Researcher: The target is an acyl carrier protein from the Terrabacteria group. Its site sets exposed hydrophobic side chains between acidic residues and a small polar patch, so how does a binder cover the greasy part while satisfying the polar groups around it?

The target sequence is: MTPDNAPQTSCMDEARRLLAAAMDAPDLAWQIDETKDFLDAGVNSGEIIRLLFECEKHLGVEIDDAEMSSITSLKELAALLHRYKTGSGHVV

The starting minibinder, 67 residues long, is: SLEKQAKIFERFLNIYYKEYPSPELKKLMDEKLKIVKEEAKKGLPKEATEAASKNLDEVLDFIKKNN

Modeller: Every structure and binding outcome here is a computed prediction, not a measurement. At the start, the binder's first helix lays I8, F9 and F12 on the hydrophobic patch around target I49, while K4 and Q5 lean on target F53. Binder R11 forms salt bridges with target E56 and D65, and the third helix covers target S45 and G46. Each design is compared with its parent, the best design so far.

Researcher: Suppose S1M is introduced at the binder's N-terminus. What happens to binding?

Modeller: It is predicted to weaken. S1 only grazes target F53, and with methionine there the binder has no reliable placement, so the contacts do not explain the decline. The parent stays.

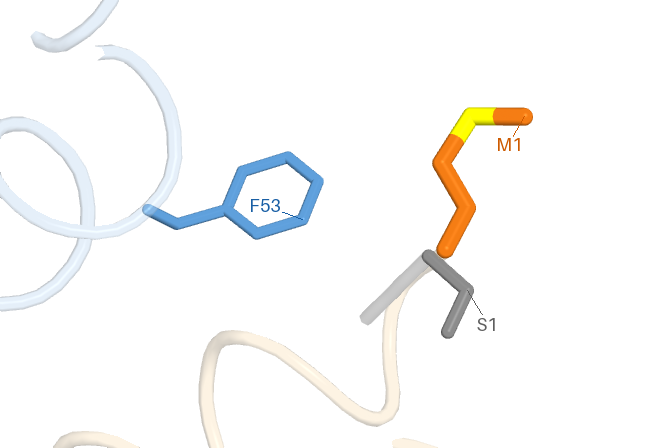
S1M overlaid on the parent's pose near target F53, with the old side chain gray, the new one orange and target residues blue. Only one of the repeated predictions is pictured each time, with dashes for its possible hydrogen bonds; a bond that most other predictions lack is treated as absent in the text.

Researcher: Is binding lost with S53D, in the third helix?

Modeller: Predicted binding declines, so serine stays. S53 sits lightly against target N44, S45 and G46, and the variant finds no convincing pose. A larger, charged side chain may be hard to accommodate so close to the target.

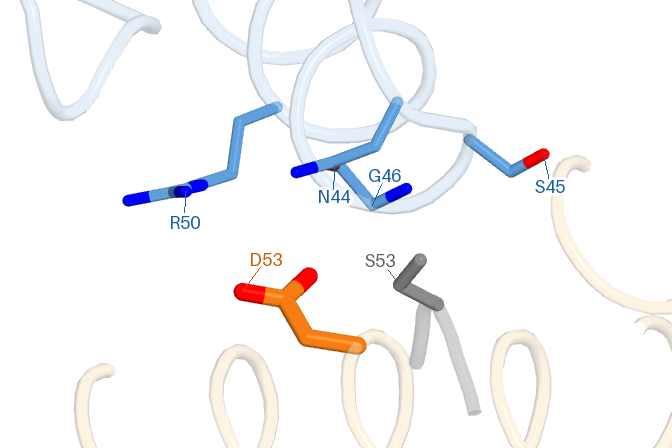
S53D with target N44, S45, G46 and R50.

Researcher: If we swap in F12L, on the first helix, does the binder hold on any differently?

Modeller: Not really; the predicted hold is about the same, and the parent stays. F12 rests on target I49, L52 and M68. Leucine keeps L52 and M68, while binder K18 gains a salt bridge to target D65. The aromatic ring appears dispensable.

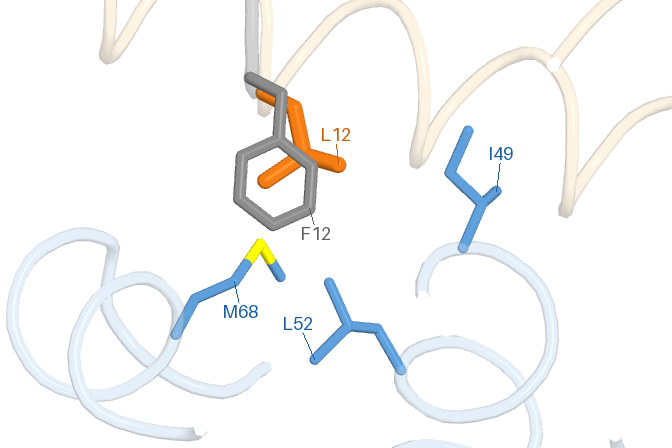
F12L with target I49, L52 and M68.

Researcher: L60R, in the third helix: keep or toss?

Modeller: Keep; predicted binding improves greatly, and this becomes the parent. Leucine has no lasting contact with the target, whereas arginine hydrogen-bonds to target S45. Binder S53 also gains hydrogen bonds to target N44 and the backbone of S45. A long hydrogen-bond donor seems to suit this polar edge and may help seat the helix.

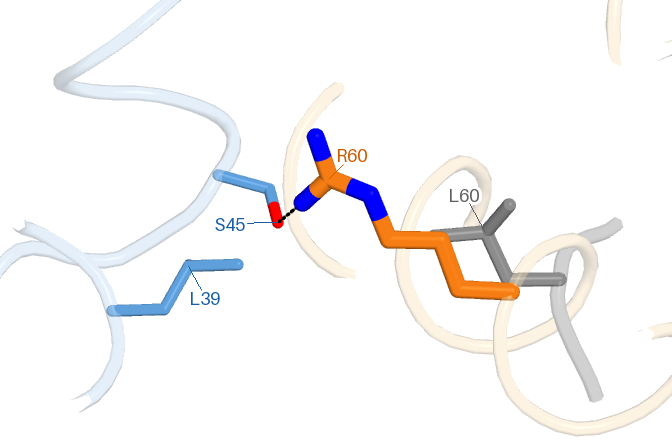
L60R with target L39 and S45.

Researcher: Suppose I8W in the first helix comes with D57S in the third. What happens?

Modeller: Binding is expected to weaken sharply, and neither is kept. In the parent, I8 nestles against target I49, L52 and F53, and D57 hydrogen-bonds to target S45. The variant cannot be placed with confidence. Tryptophan may crowd the patch, or serine may fall short of S45.

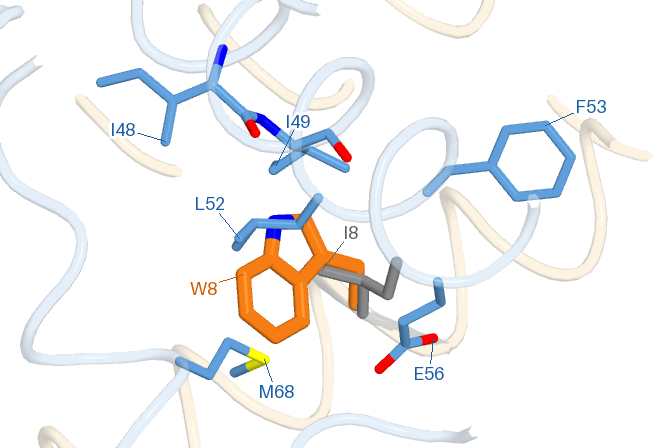
I8W overlaid on the parent's pose, among target residues including I49, L52 and F53.

Researcher: Is binding lost with F12I plus A52M, in the third helix?

Modeller: No, the prediction is a large gain, and both join R60 in the new parent. Isoleucine only brushes target I49, L52 and M68, where phenylalanine packs, but methionine lies against I49, which alanine hardly reaches. The third helix may be taking over packing from the first, though neither substitution can be credited alone.

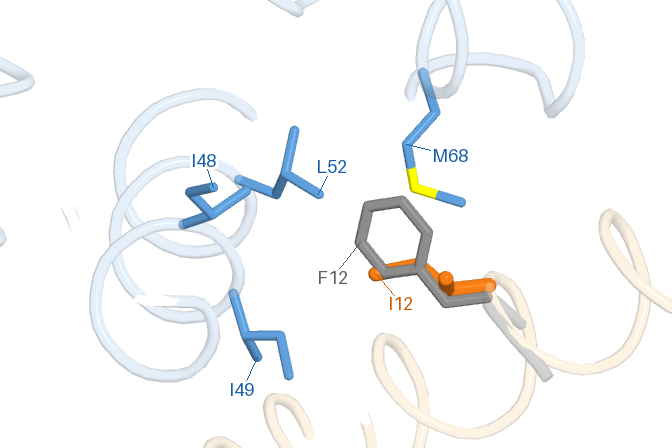
F12I with target I48, I49, L52 and M68.

Researcher: If we swap in F9S and D57N, does the hold change?

Modeller: Yes, the modelled hold is far weaker, so the parent stays. F9 covers target I49 and D57 bonds to target S45, but the variant has no dependable pose. Losing the ring's hydrophobic surface is a plausible cause, although the lost charge could also matter.

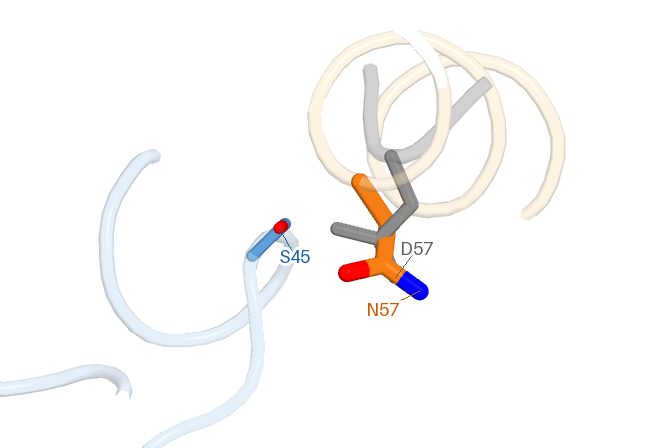
D57N with target S45.

Researcher: F9E with R11K, both in the first helix: keep or toss?

Modeller: Toss; computed binding is much worse. Glutamate still meets target I49, but puts a charge against hydrocarbon. Lysine keeps arginine's contacts with target E56, M68 and the I63 backbone, yet loses the D65 salt bridge, perhaps because its tip cannot span both acids. Elsewhere, binder I8 gains target M68, and binder T49 leaves target G46. Either substitution could be responsible.

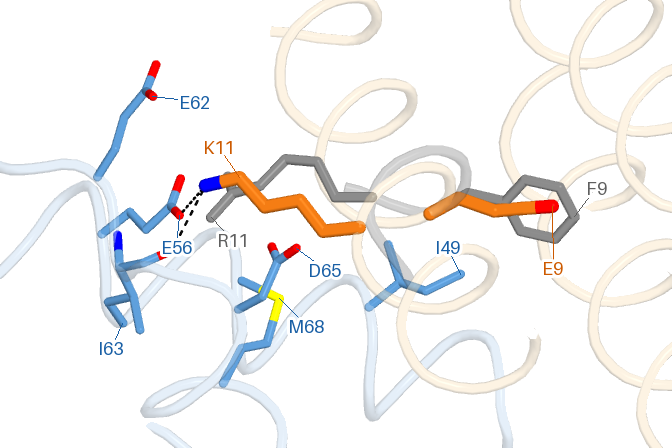
R11K and F9E with target I49, E56, E62, I63, D65 and M68.

Researcher: Suppose Q5R enters the first helix and L56Q the third. What follows?

Modeller: Predicted binding falls steeply, and both are dropped. The parent's Q5 leans on target F53, and its L56 on target S45 and I49. No clear pose emerges for the variant. Glutamine may be too polar to cover I49, but the arginine's effect cannot be separated out.

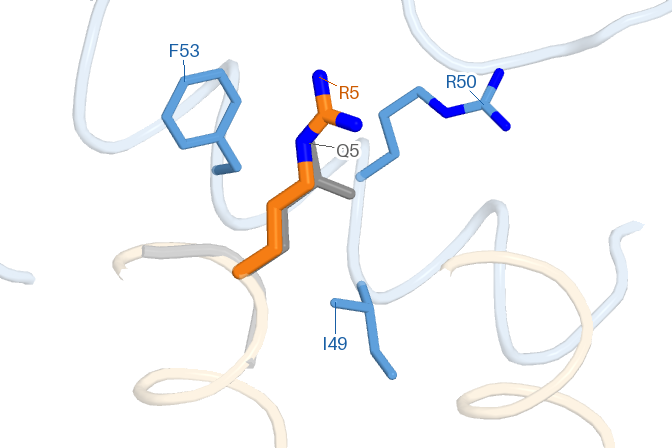
Q5R overlaid on the parent's pose, with target I49, R50 and F53.

Researcher: Is binding lost with I8F and I15V, along the first helix?

Modeller: Yes, it declines greatly in the prediction, so the parent stays. Phenylalanine keeps target I49, L52 and F53 and adds E56 and M68, while valine keeps target D65 but loses S69. Binder I12 also gains packing on I49, and K18 a salt bridge to D65. These contacts do not readily explain the loss: touching more need not mean fitting better.

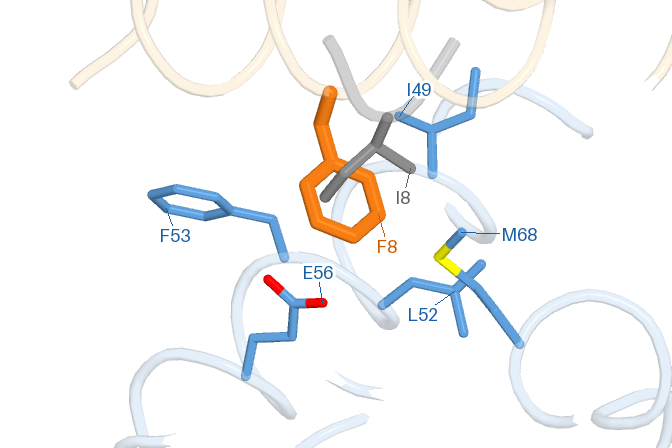
I8F with target I49, L52, F53, E56 and M68.

Researcher: If we swap in L56A and R60M, does the binder hold on differently?

Modeller: Yes, it is predicted to hold less well, and neither is kept. In this parent, L56 covers target S45 and I49, while R60 lies against target L39 and hydrogen-bonds to S45. Alanine merely skims S45, and methionine skims L39 and S45 without the bond. Both reduced packing and the missing donor could contribute.

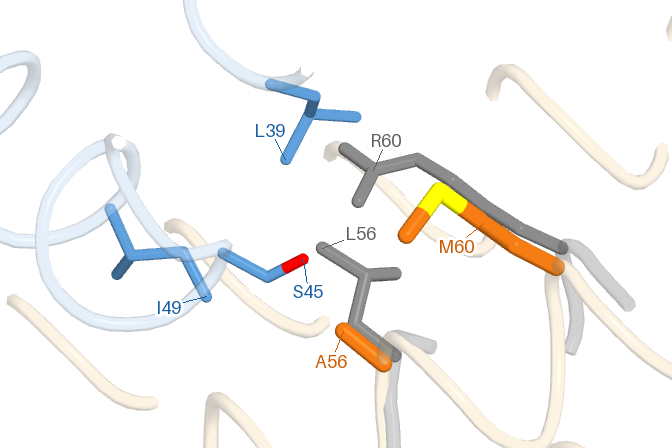
R60M and L56A with target L39, S45 and I49.

Researcher: S1I with R11I: keep or toss?

Modeller: Toss; expected binding is far worse, with no trustworthy pose. S1 scarcely meets target F53, but R11 pairs with target E56 and D65, bonds to the I63 backbone and rests on M68. Isoleucine can make none of those polar interactions, so R11I is the likelier cause, though S1I may add to it.

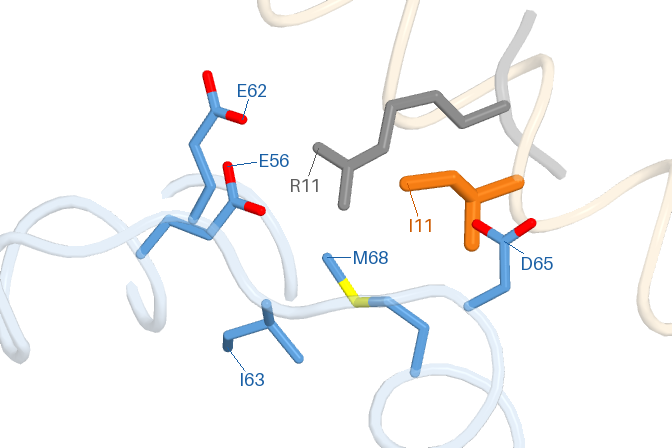
R11I with target E56, E62, I63, D65 and M68.

Researcher: Suppose L56A is paired with D57N. What happens then?

Modeller: Binding is predicted to weaken, and the parent stays. Asparagine preserves the hydrogen bond to target S45, but alanine loses target I49 and hardly reaches S45. Binder S53 also stops packing on S45, while I12 gains I49 and K18 pairs with target D65. Both designs containing L56A decline, which suggests that leucine's bulk matters without proving it.

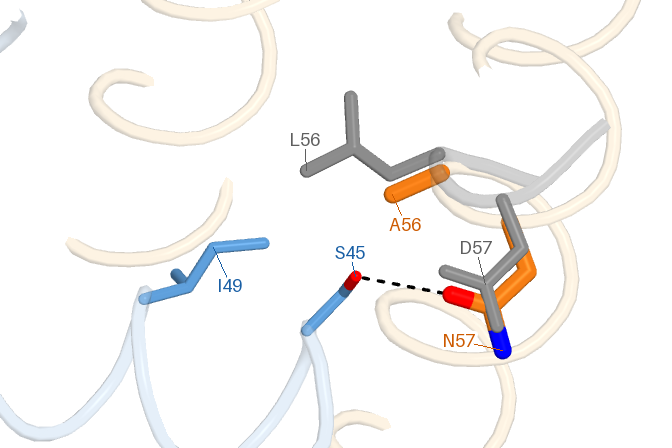
L56A and D57N with target S45 and I49.

Researcher: Is binding lost with E38K, in the second helix?

Modeller: No, predicted binding is about the same, and the parent is retained. Neither side chain makes steady contact with the target, which probably explains why reversing the charge matters so little.

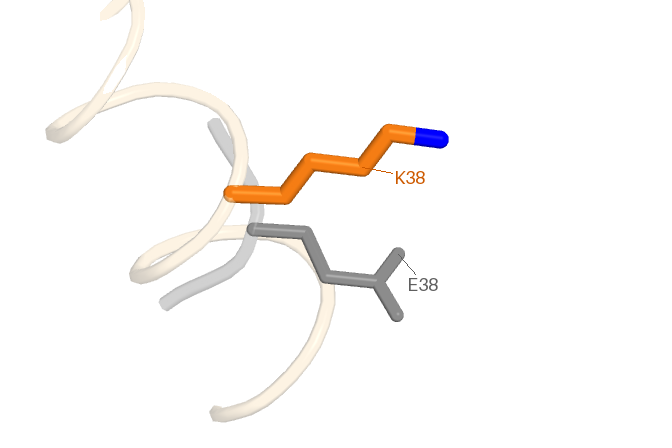
E38K, with no target residue close enough to be drawn.

Researcher: If we swap in R11M and R60Y, is the hold any different?

Modeller: Yes, the computed hold is much weaker, with no settled pose, so both arginines stay. Methionine cannot reproduce the salt bridges to target E56 and D65, and a rigid tyrosine may not meet target L39 and S45 as arginine does. Either change could account for the drop.

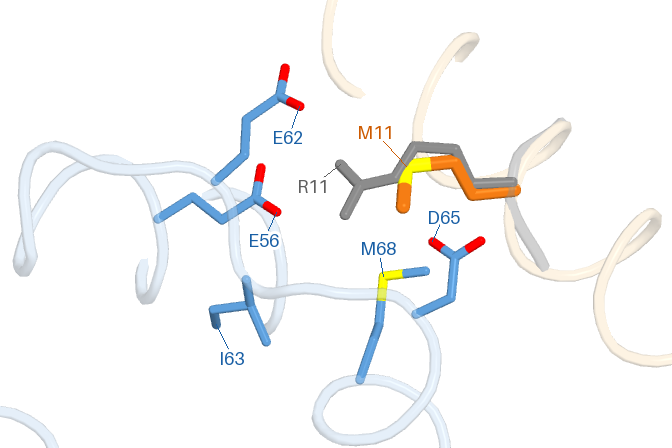
R11M overlaid on the parent's pose, with target E56, E62, I63, D65 and M68.

Researcher: I8L with I15Y: keep or toss?

Modeller: Toss; predicted binding worsens greatly. Leucine keeps target L52 and F53 but trades I49 for M68. Tyrosine gives up isoleucine's packing on target D65 and S69 and finds no stable replacement. Isoleucine's particular shape may matter at either position or both.

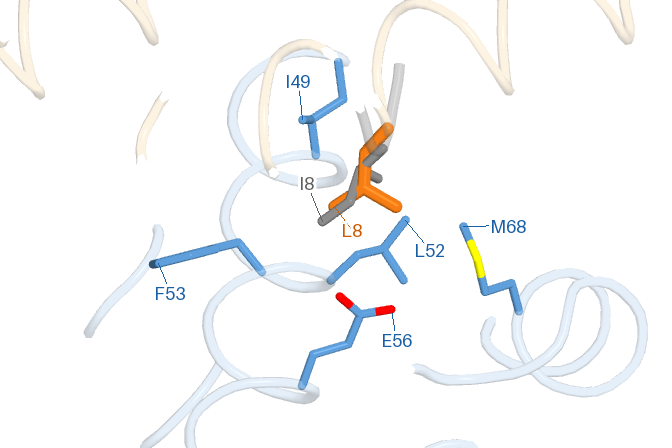
I8L with target I49, L52, F53, E56 and M68.

Researcher: Which design is best overall?

Modeller: The one carrying F12I, A52M and L60R. It is predicted to bind far better than the start, and its interface is modelled with confidence.

Its sequence is: SLEKQAKIFERILNIYYKEYPSPELKKLMDEKLKIVKEEAKKGLPKEATEAMSKNLDEVRDFIKKNN

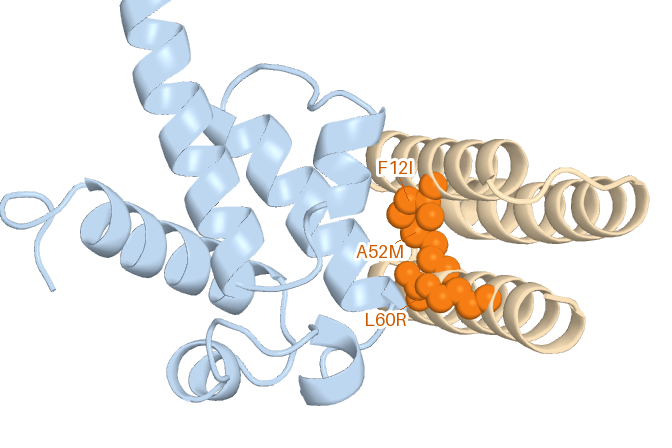
The whole final complex, with the target pale blue, the binder pale orange and side chains that differ from the start as orange spheres.

Researcher: What does this target want from a binder?

Modeller: On the first helix, the predictions favor hydrophobic cover for target I49, L52 and F53, supplied by I8 and F9, with K4 and Q5 flanking F53. They favor arginine at binder position 11, spanning target E56 and D65, and isoleucine at 15, against target D65 and S69. Position 12 tolerates a smaller aliphatic residue.

On the third helix, they favor M52 and L56 against target I49, beside hydrogen-bonding side chains: T49 to target R50, a small S53 to the target G46 backbone, and D57 and R60 to target S45. Of the kept substitutions, only L60R shows its predicted benefit in isolation.

They disfavor aspartate at binder position 53 and methionine at 1. With the caution that the evidence comes from paired substitutions, they also argue against replacing I8, R11 or I15, making position 9 polar, or making position 56 small or polar.